# Mutating a minibinder against a DjlA N-terminal domain-containing protein

The target was a bacterial protein annotated as containing a co-chaperone DjlA N-terminal domain; the sequence used may represent only one domain. Its binding site comprised an N-terminal helix bearing Phe4, Leu5, Leu8 and Phe9, an acidic stretch around Phe30, and the region from Phe66 to Lys83.

Target sequence: MIKFLKNLFSKKQSDQESNKVETYKDLEDFDVIEAVAVMLLRAANIDGNKDEKEILLIKKLLNEQFNLDLNEVNLLIAASSEKEEASADLYKWSKIINDNYSKEKKNIVFSLMCEIVNADGVIDPFESNFIRRLSGLLYISDKEAGIIKKKILGTKEKS

Starting binder, a helical chain of 90 residues: SIYELAFFLSRVARDAARFMRENGERDSEEVNEFYDFVNSSSFGDYIIENLTAEELIEMIEELIDRMERSGEREARKFRRQYRRLLRRLR

Computed backbone of the complex, before any changes:
Amino acid sequence: MIKFLKNLFSKKQSDQESNKVETYKDLEDFDVIEAVAVMLLRAANIDGNKDEKEILLIKKLLNEQFNLDLNEVNLLIAASSEKEEASADLYKWSKIINDNYSKEKKNIVFSLMCEIVNADGVIDPFESNFIRRLSGLLYISDKEAGIIKKKILGTKEKS
Amino acid sequence: SIYELAFFLSRVARDAARFMRENGERDSEEVNEFYDFVNSSSFGDYIIENLTAEELIEMIEELIDRMERSGEREARKFRRQYRRLLRRLR
């Protein structure tokens, strides 16, 4: 396979291509995607247990939100799991998100975290405290956090 | 980690393949095979199971170099992201 890729690129024609299509305006930076993935894994692992159900939900949410295929999601989870296990420092990851995301994108990230902690339909005090800390770290107002949490509870009721 | 390199390779290869098909190589059997492989469900498993970190780096650099020479708009962004990734892996 490496030979195939090398042979393909060695046959590259001239660099004088004039018909360039702009196709990557929405490409997310790896640093931000990784920060989100690490924080999702932290949310799933608040009590120190990695629930398989929550990991599958994280994969689904990453696929849908970042337009990642299954290969990319699995690789991202493997990389992010190493980082989540090595550090308790949420501030590092929230800073990357704050530096790179609009208010609207941060609200999306917050809603994904709420979905993870609501996966079994019950939010315990540790999970509630985590969500409160997270809204503070992402600079999400109490009003917006309340709206997002209310939306997720409606989804949660069918468990 | 090797997973970070493999993730980054998957992103770059997917973009390179789409760019090559859209910009005048759409009838190339080799380009179509590359496009199909990179988008297949087996691509991630293949690169993890069969490539070393050094080979992943070589492929990433070759893809980015090719994209830079061809004037692909996102090539500079990939180069910046790649440099940051390498610094983190040290």
């Amino acid at each position: 396979m490496i030979k195939f890729l090398k042979n393909l690129f060695s046959k590259k024609q001239s660099d004088q291509e004039s018909n360039k299509v702009e196709t990557y305006k929405d490409l997310e930076d790896f640093d931000v995607i990784e920060a989100v993935a690490v924080m999702l894994l932290r949310a799933a692992n608040i009590d120190g247990n990695k629930d398989e159900k929550e990991i599958l939900l994280i994969k689904k949410l990453l696929n849908e939100q970042f337009n990642l295929d299954l290969n990319e999601v699995n690789l991202l989870i493997a990389a992010s799991s190493e980082k989540e296990e090595a550090s308790a420092d949420l501030y590092k990851w929230s800073k990357i998100i704050n530096d790179n995301y609009s208010k609207e994108k941060k609200n999306i990230v917050f809603s994904l975290m709420c979905e993870i902690v609501n996966a079994d339909g019950v939010i315990d005090p540790f999970e509630s405290n985590f969500i409160r800390r997270l809204s503070g770290l992402l600079y999400i107002s109490d009003k917006e956090a309340g709206i997002i949490k209310k939306k997720i509870l409606g989804t949660k009721e069918k468990s | 980690s090797i997973y970070e390199l493999a993730f980054f390779l998957s992103r770059v290869a997917r973009d390179a393949a789409r760019f090559m098909r859209e910009n005048g190589e759409r009838d190339s059997e080799e380009v179509n095979e590359f496009y199909d492989f990179v988008n297949s469900s087996s691509f991630g498993d293949y690169i993890i199971e069969n490539l070393t970190a050094e080979e992943l780096i070589e492929m990433i650099e070759e893809l980015i170099d090719r994209m830079e020479r061809s004037g692909e708009r996102e090539a500079r962004k990939f180069r910046r992201q790649y440099r940051r990734l390498l610094r983190r892996l040290r």

All structures and binding effects described here were predicted by computation, and none is an experimental observation. Each trial mutated the best design so far, called the incumbent, and was compared with it.

## 1. S1V

Binder Ser1, at the chain's tip, hydrogen-bonded to target Glu82. With valine in its place, computed binding went down, and the variant had no reliable pose. Valine lacks a hydroxyl to offer the carboxylate, a possible cause that the uncertain structure could not confirm.

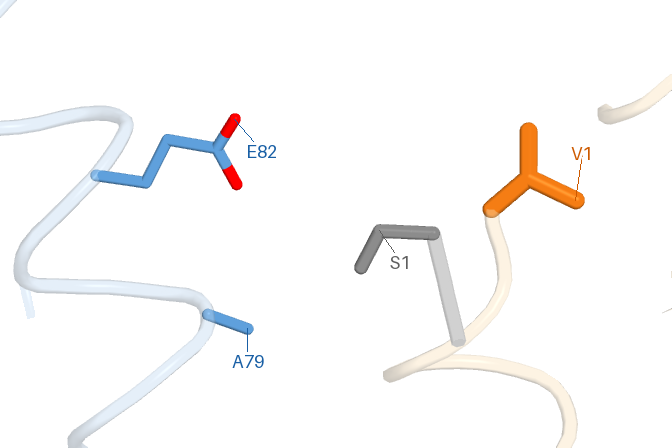
S1V near target Ala79 and Glu82, with the old side chain gray, the new one orange and target residues blue. Here and below, any dashes link polar atoms that lie close in one sampled model; some don't hold up in repeat predictions, and the text doesn't count them.

## 2. Y46R

Tyr46, in the binder's third helix, lay against target Met1 and hydrogen-bonded to its backbone. Computed binding went down on this mutation. The pose shifted, and the arginine bonded to the backbone of target Phe9 instead. New salt bridges formed elsewhere, but binder Phe7 and Met20 lost contact with target Leu68 and Leu8, respectively. The aromatic ring may have helped hold the original arrangement.

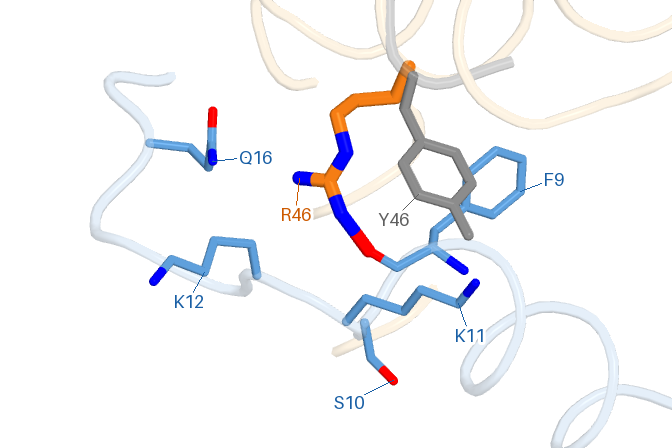
Y46R near target Phe9, Lys11 and Lys12, with the old binder superimposed on the new pose.

## 3. R11K

Arg11, in the binder's first helix, rested on target Glu72 and formed a salt bridge with it. Substituting lysine sent computed binding down. Lysine still touched Glu72 but formed no bridge, and binder Leu51 lost contact with target Ile2. An unpaired charge may have been a poor fit for these partly hydrophobic surroundings.

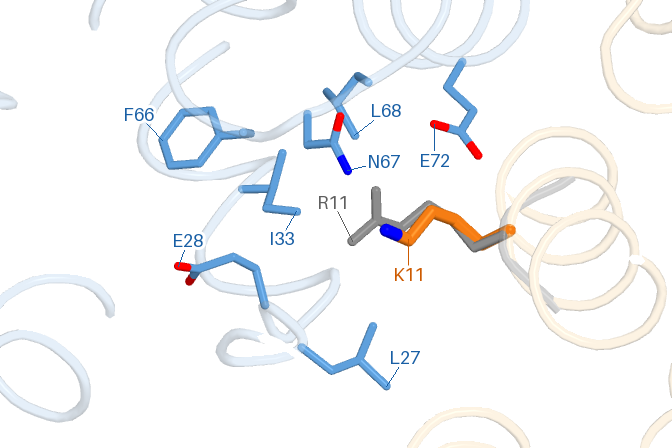
R11K near target Leu27, Ile33, Leu68 and Glu72.

## 4. E30Q and F34I

In the binder's second helix, Glu30 formed a salt bridge with target Lys11, while Phe34 nestled among target Phe4, Leu5, Leu8 and Phe9. Computed binding went down for the pair. The neutral glutamine only grazed Lys11, and the smaller isoleucine retained just Phe4 and Leu8. Either the lost charge pair or the thinner hydrophobic packing could have been responsible.

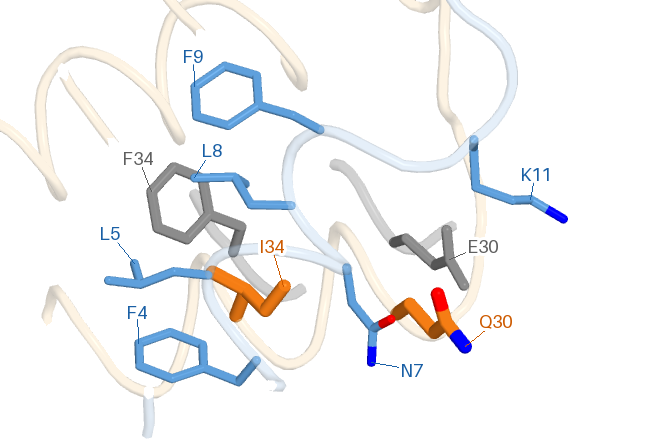
E30Q and F34I near target Phe4, Leu5, Leu8, Phe9 and Lys11.

## 5. F37Y

Binder Phe37, also in the second helix, packed against target Met1. When it became tyrosine, computed binding went down. No trustworthy pose emerged, so a cost for placing a hydroxyl in a nonpolar contact remained conjecture.

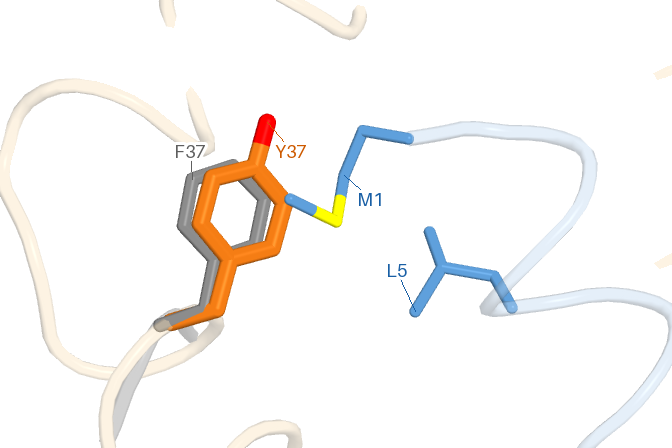
F37Y near target Met1 and Leu5.

## 6. F43Y

Phe43, in the binder's third helix, made only glancing contact with target Asn71. The mutation brought computed binding down. Tyrosine brushed target Asn71 and Leu75, but the pose moved, breaking the backbone hydrogen bond from binder Gly44 to Asn71 and the salt bridge from binder Glu58 to target Lys6. Accommodating the hydroxyl may have disturbed these other contacts.

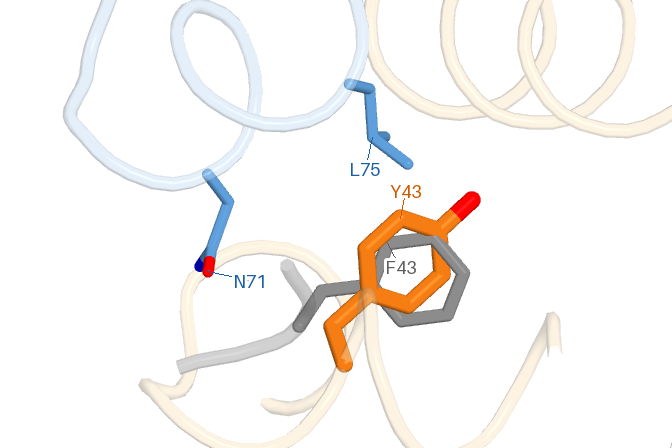
F43Y near target Asn71 and Leu75.

## 7. Y3F and Q81Y

Tyr3, in the binder's first helix, covered target Ala78, Ala79 and Glu82; Gln81, in its fifth, touched target Asp29. Computed binding stayed about level, and neither mutation was kept. Phenylalanine held the alanines but lost Glu82, while the new tyrosine kept Asp29 and hydrogen-bonded to the backbone of target Phe30. Binder Ser1 and Glu4 also lost polar links to target Glu82 and Lys83, respectively, so gains and losses may have cancelled.

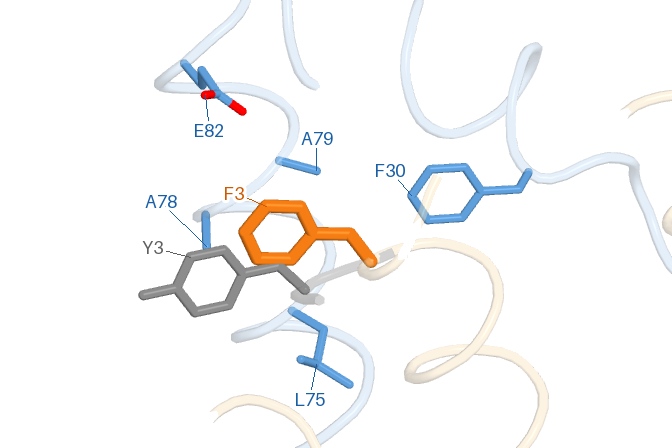
Y3F near target Ala78, Ala79 and Glu82.

## 8. S41A

Ser41, in the loop between the binder's second and third helices, scarcely reached target Asn71. With alanine, computed binding went up, and this design became the incumbent. Alanine's own contact was equally faint and did not explain the gain. Elsewhere, binder Arg14 gained a salt bridge to target Asp69 and binder Tyr46 a hydrogen bond to the backbone of target Ile2, although binder Met20 lost packing. Removing the hydroxyl may have acted indirectly, through the loop's conformation.

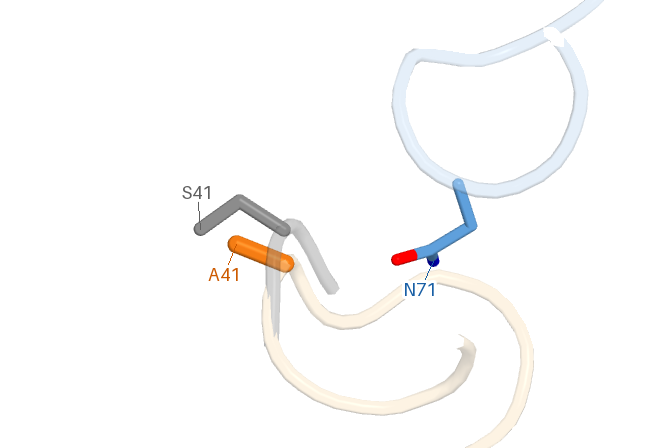
S41A near target Asn71.

## 9. F19Y and N39Q

Binder Phe19, in the first helix, grazed target Asn19 and Tyr24, and binder Asn39, in the second, grazed target Asp69. Computed binding went down sharply. The tyrosine made no persistent target contact, and the glutamine only skimmed target Asn71. Binder Arg11 lost its packing against target Leu68 and Glu72, and binder Ser1 its bond to target Glu82. These losses suggested an indirect disturbance, attributable to neither mutation individually.

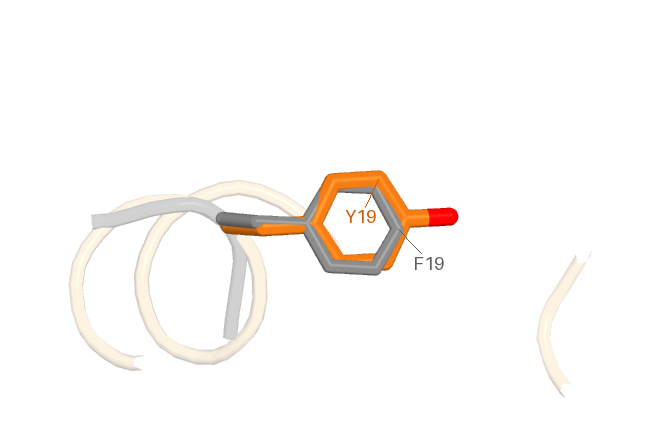
F19Y with the old binder superimposed on the new pose and no target residue close enough to draw.

## 10. R11L

In the incumbent, binder Arg11 packed against target Leu68 and Glu72 and formed a salt bridge with the latter. Computed binding went up with leucine, and the mutation was carried forward. Leucine touched Glu72 without a bridge, while binder Phe7 gained contact with target Ile33 and binder Lys77 bonded to the backbone of target Leu27. Because lysine and leucine both lost the bridge yet had opposite outcomes, a compact nonpolar side chain probably suited this spot better than a long charged one.

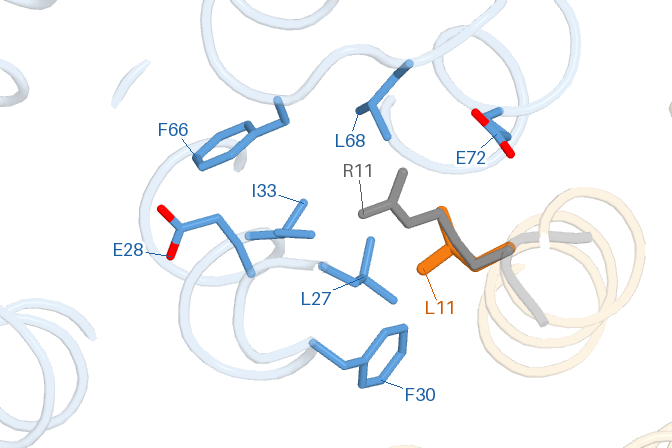
R11L near target Leu27, Phe30, Ile33, Leu68 and Glu72.

## 11. Q81M

Binder Gln81 now lay against target Asp29 and Phe30. Methionine left computed binding essentially unchanged and was not retained. It preserved both contacts and added target Leu27. As with the earlier tyrosine-containing variant, extra contact brought no net benefit, suggesting a tolerant position.

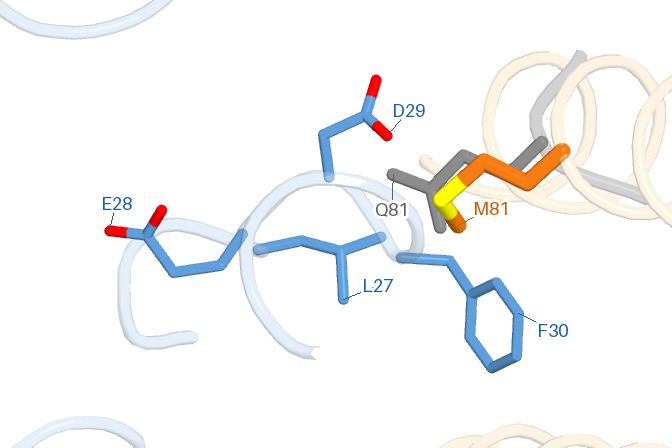
Q81M near target Leu27, Asp29 and Phe30.

## 12. S10T and F34L

Ser10, in the binder's first helix, lightly touched target Glu72 and Leu75, and binder Phe34 contacted target Phe4, Leu5, Leu8 and Phe9. Together, the mutations drove computed binding far down. Both new residues kept their predecessors' partners, so the contacts did not account for the drop. Leucine may have filled the hydrophobic patch less well, or the branched threonine may have strained its helix; the trial could not separate the two.

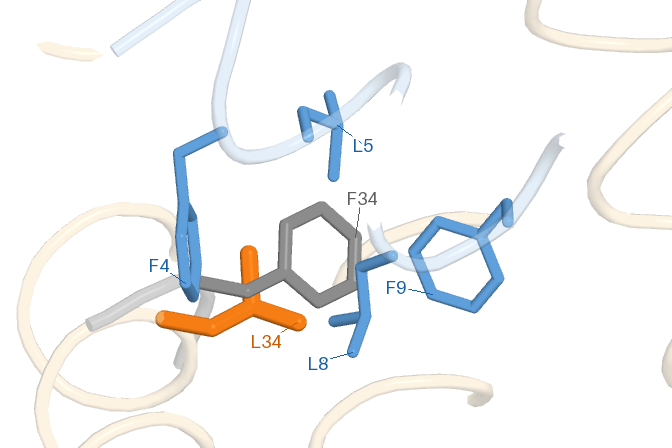
F34L near target Phe4, Leu5, Leu8 and Phe9.

## 13. D15R and R18T

In the binder's first helix, Asp15 had no lasting target contact and Arg18 just reached target Tyr24. Computed binding went up, and both mutations entered the incumbent. The new Arg15 packed against target Leu27, hydrogen-bonded to the backbone of target Asn67 and formed a salt bridge with target Glu72. Thr18 remained marginal to Tyr24. A long, positive side chain plausibly suited this acidic surface better than aspartate, although neither mutation was tested alone.

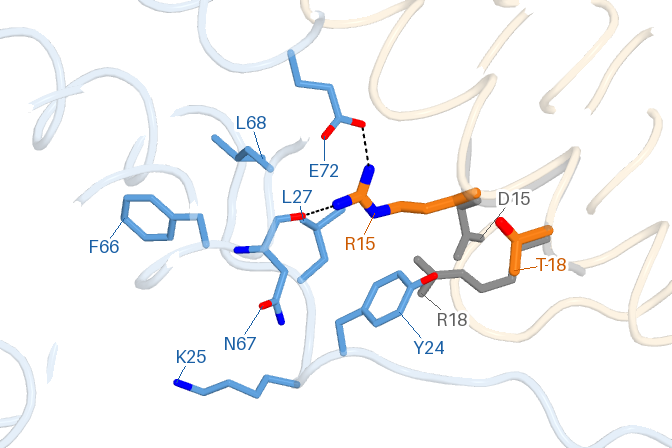
D15R and R18T near target Tyr24, Leu27, Asn67 and Glu72.

## 14. A41L

Binder Ala41 had only a faint contact with target Asn71. Computed binding held roughly steady with leucine, so alanine stayed. The larger side chain merely brushed target Leu70 and Asn71, suggesting that added bulk found little to pack against.

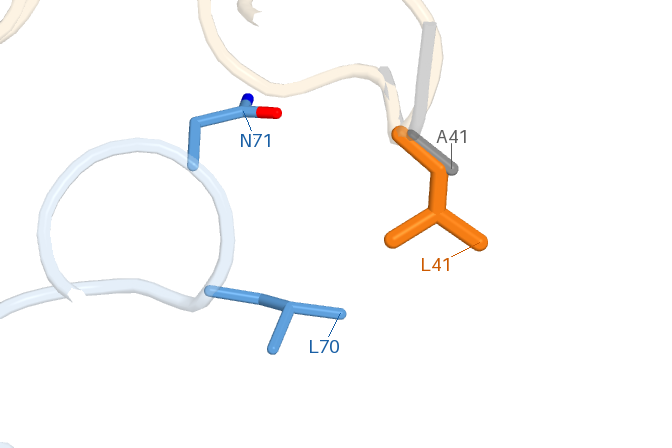
A41L near target Leu70 and Asn71.

## 15. E58W

Glu58, in the binder's fourth helix, formed a salt bridge with target Lys6. Tryptophan made little difference to computed binding, and the incumbent stood. Its ring lay across target Ile2, Leu5 and Lys6, and this packing apparently offset the lost charge pair.

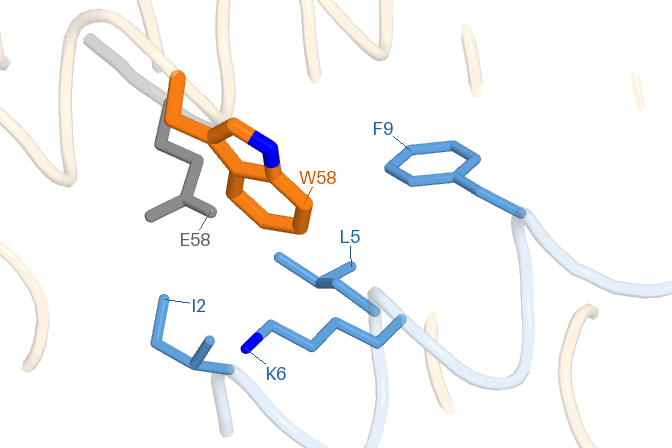
E58W near target Ile2, Leu5 and Lys6.

## 16. E30D

Binder Glu30 was by now resting against target Leu8. After shortening to aspartate, computed binding was about the same, and the mutation was set aside. Aspartate exchanged that packing for a salt bridge with target Lys11, seemingly an even trade.

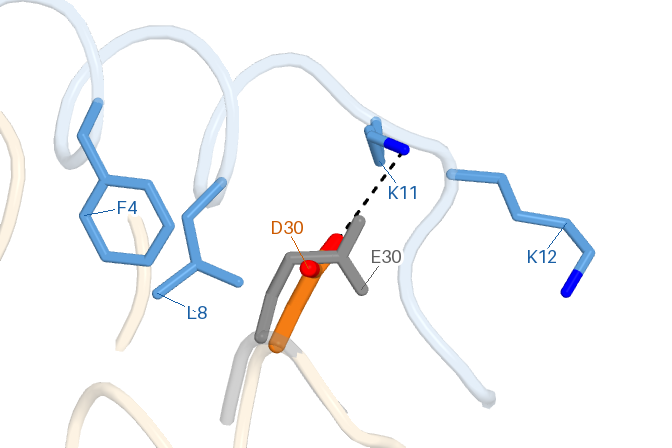
E30D near target Leu8 and Lys11.

## The best design

The best design carried R11L, D15R, R18T and S41A. Its computed binding was far above that of the starting binder, and its interface was predicted with confidence.

Final sequence: SIYELAFFLSLVARRAATFMRENGERDSEEVNEFYDFVNSASFGDYIIENLTAEELIEMIEELIDRMERSGEREARKFRRQYRRLLRRLR

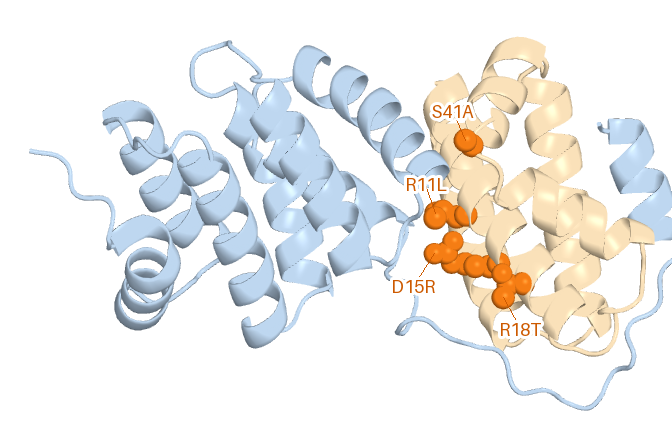
The final complex, with the target pale blue, the binder pale orange and side chains differing from the start as orange spheres.

## What the target wants from a binder

The predictions favored hydrophobic coverage of two target surfaces. Binder Phe34, Phe37, Tyr46 and Met59 covered the target's N-terminal helix and Met1. Binder Phe7, Leu11, Ile48 and Leu85 covered the region around target Phe30, Ile33, Leu75 and Leu76, with leucine preferred to arginine or lysine at binder position 11.

Around these patches, the favored design met acidic residues with arginines: binder Arg15 and Arg14 reached target Glu72, Arg14 also reached Asp69, and binder Arg84 and Arg88 paired with the target's Asp29, Asp31 and Glu34 cluster. The binder's backbone around position 40 hydrogen-bonded to target Asn71, with alanine or leucine preferred to serine at binder position 41. Binder positions 58 and 81 tolerated hydrophobic replacements, and position 30 accepted either acid.

The predictions argued against valine at binder position 1, arginine at 46, and tyrosine at 37 or 43. They also disfavored the F19Y and N39Q pair and both variants with a smaller residue at binder position 34, although each of those carried a second mutation.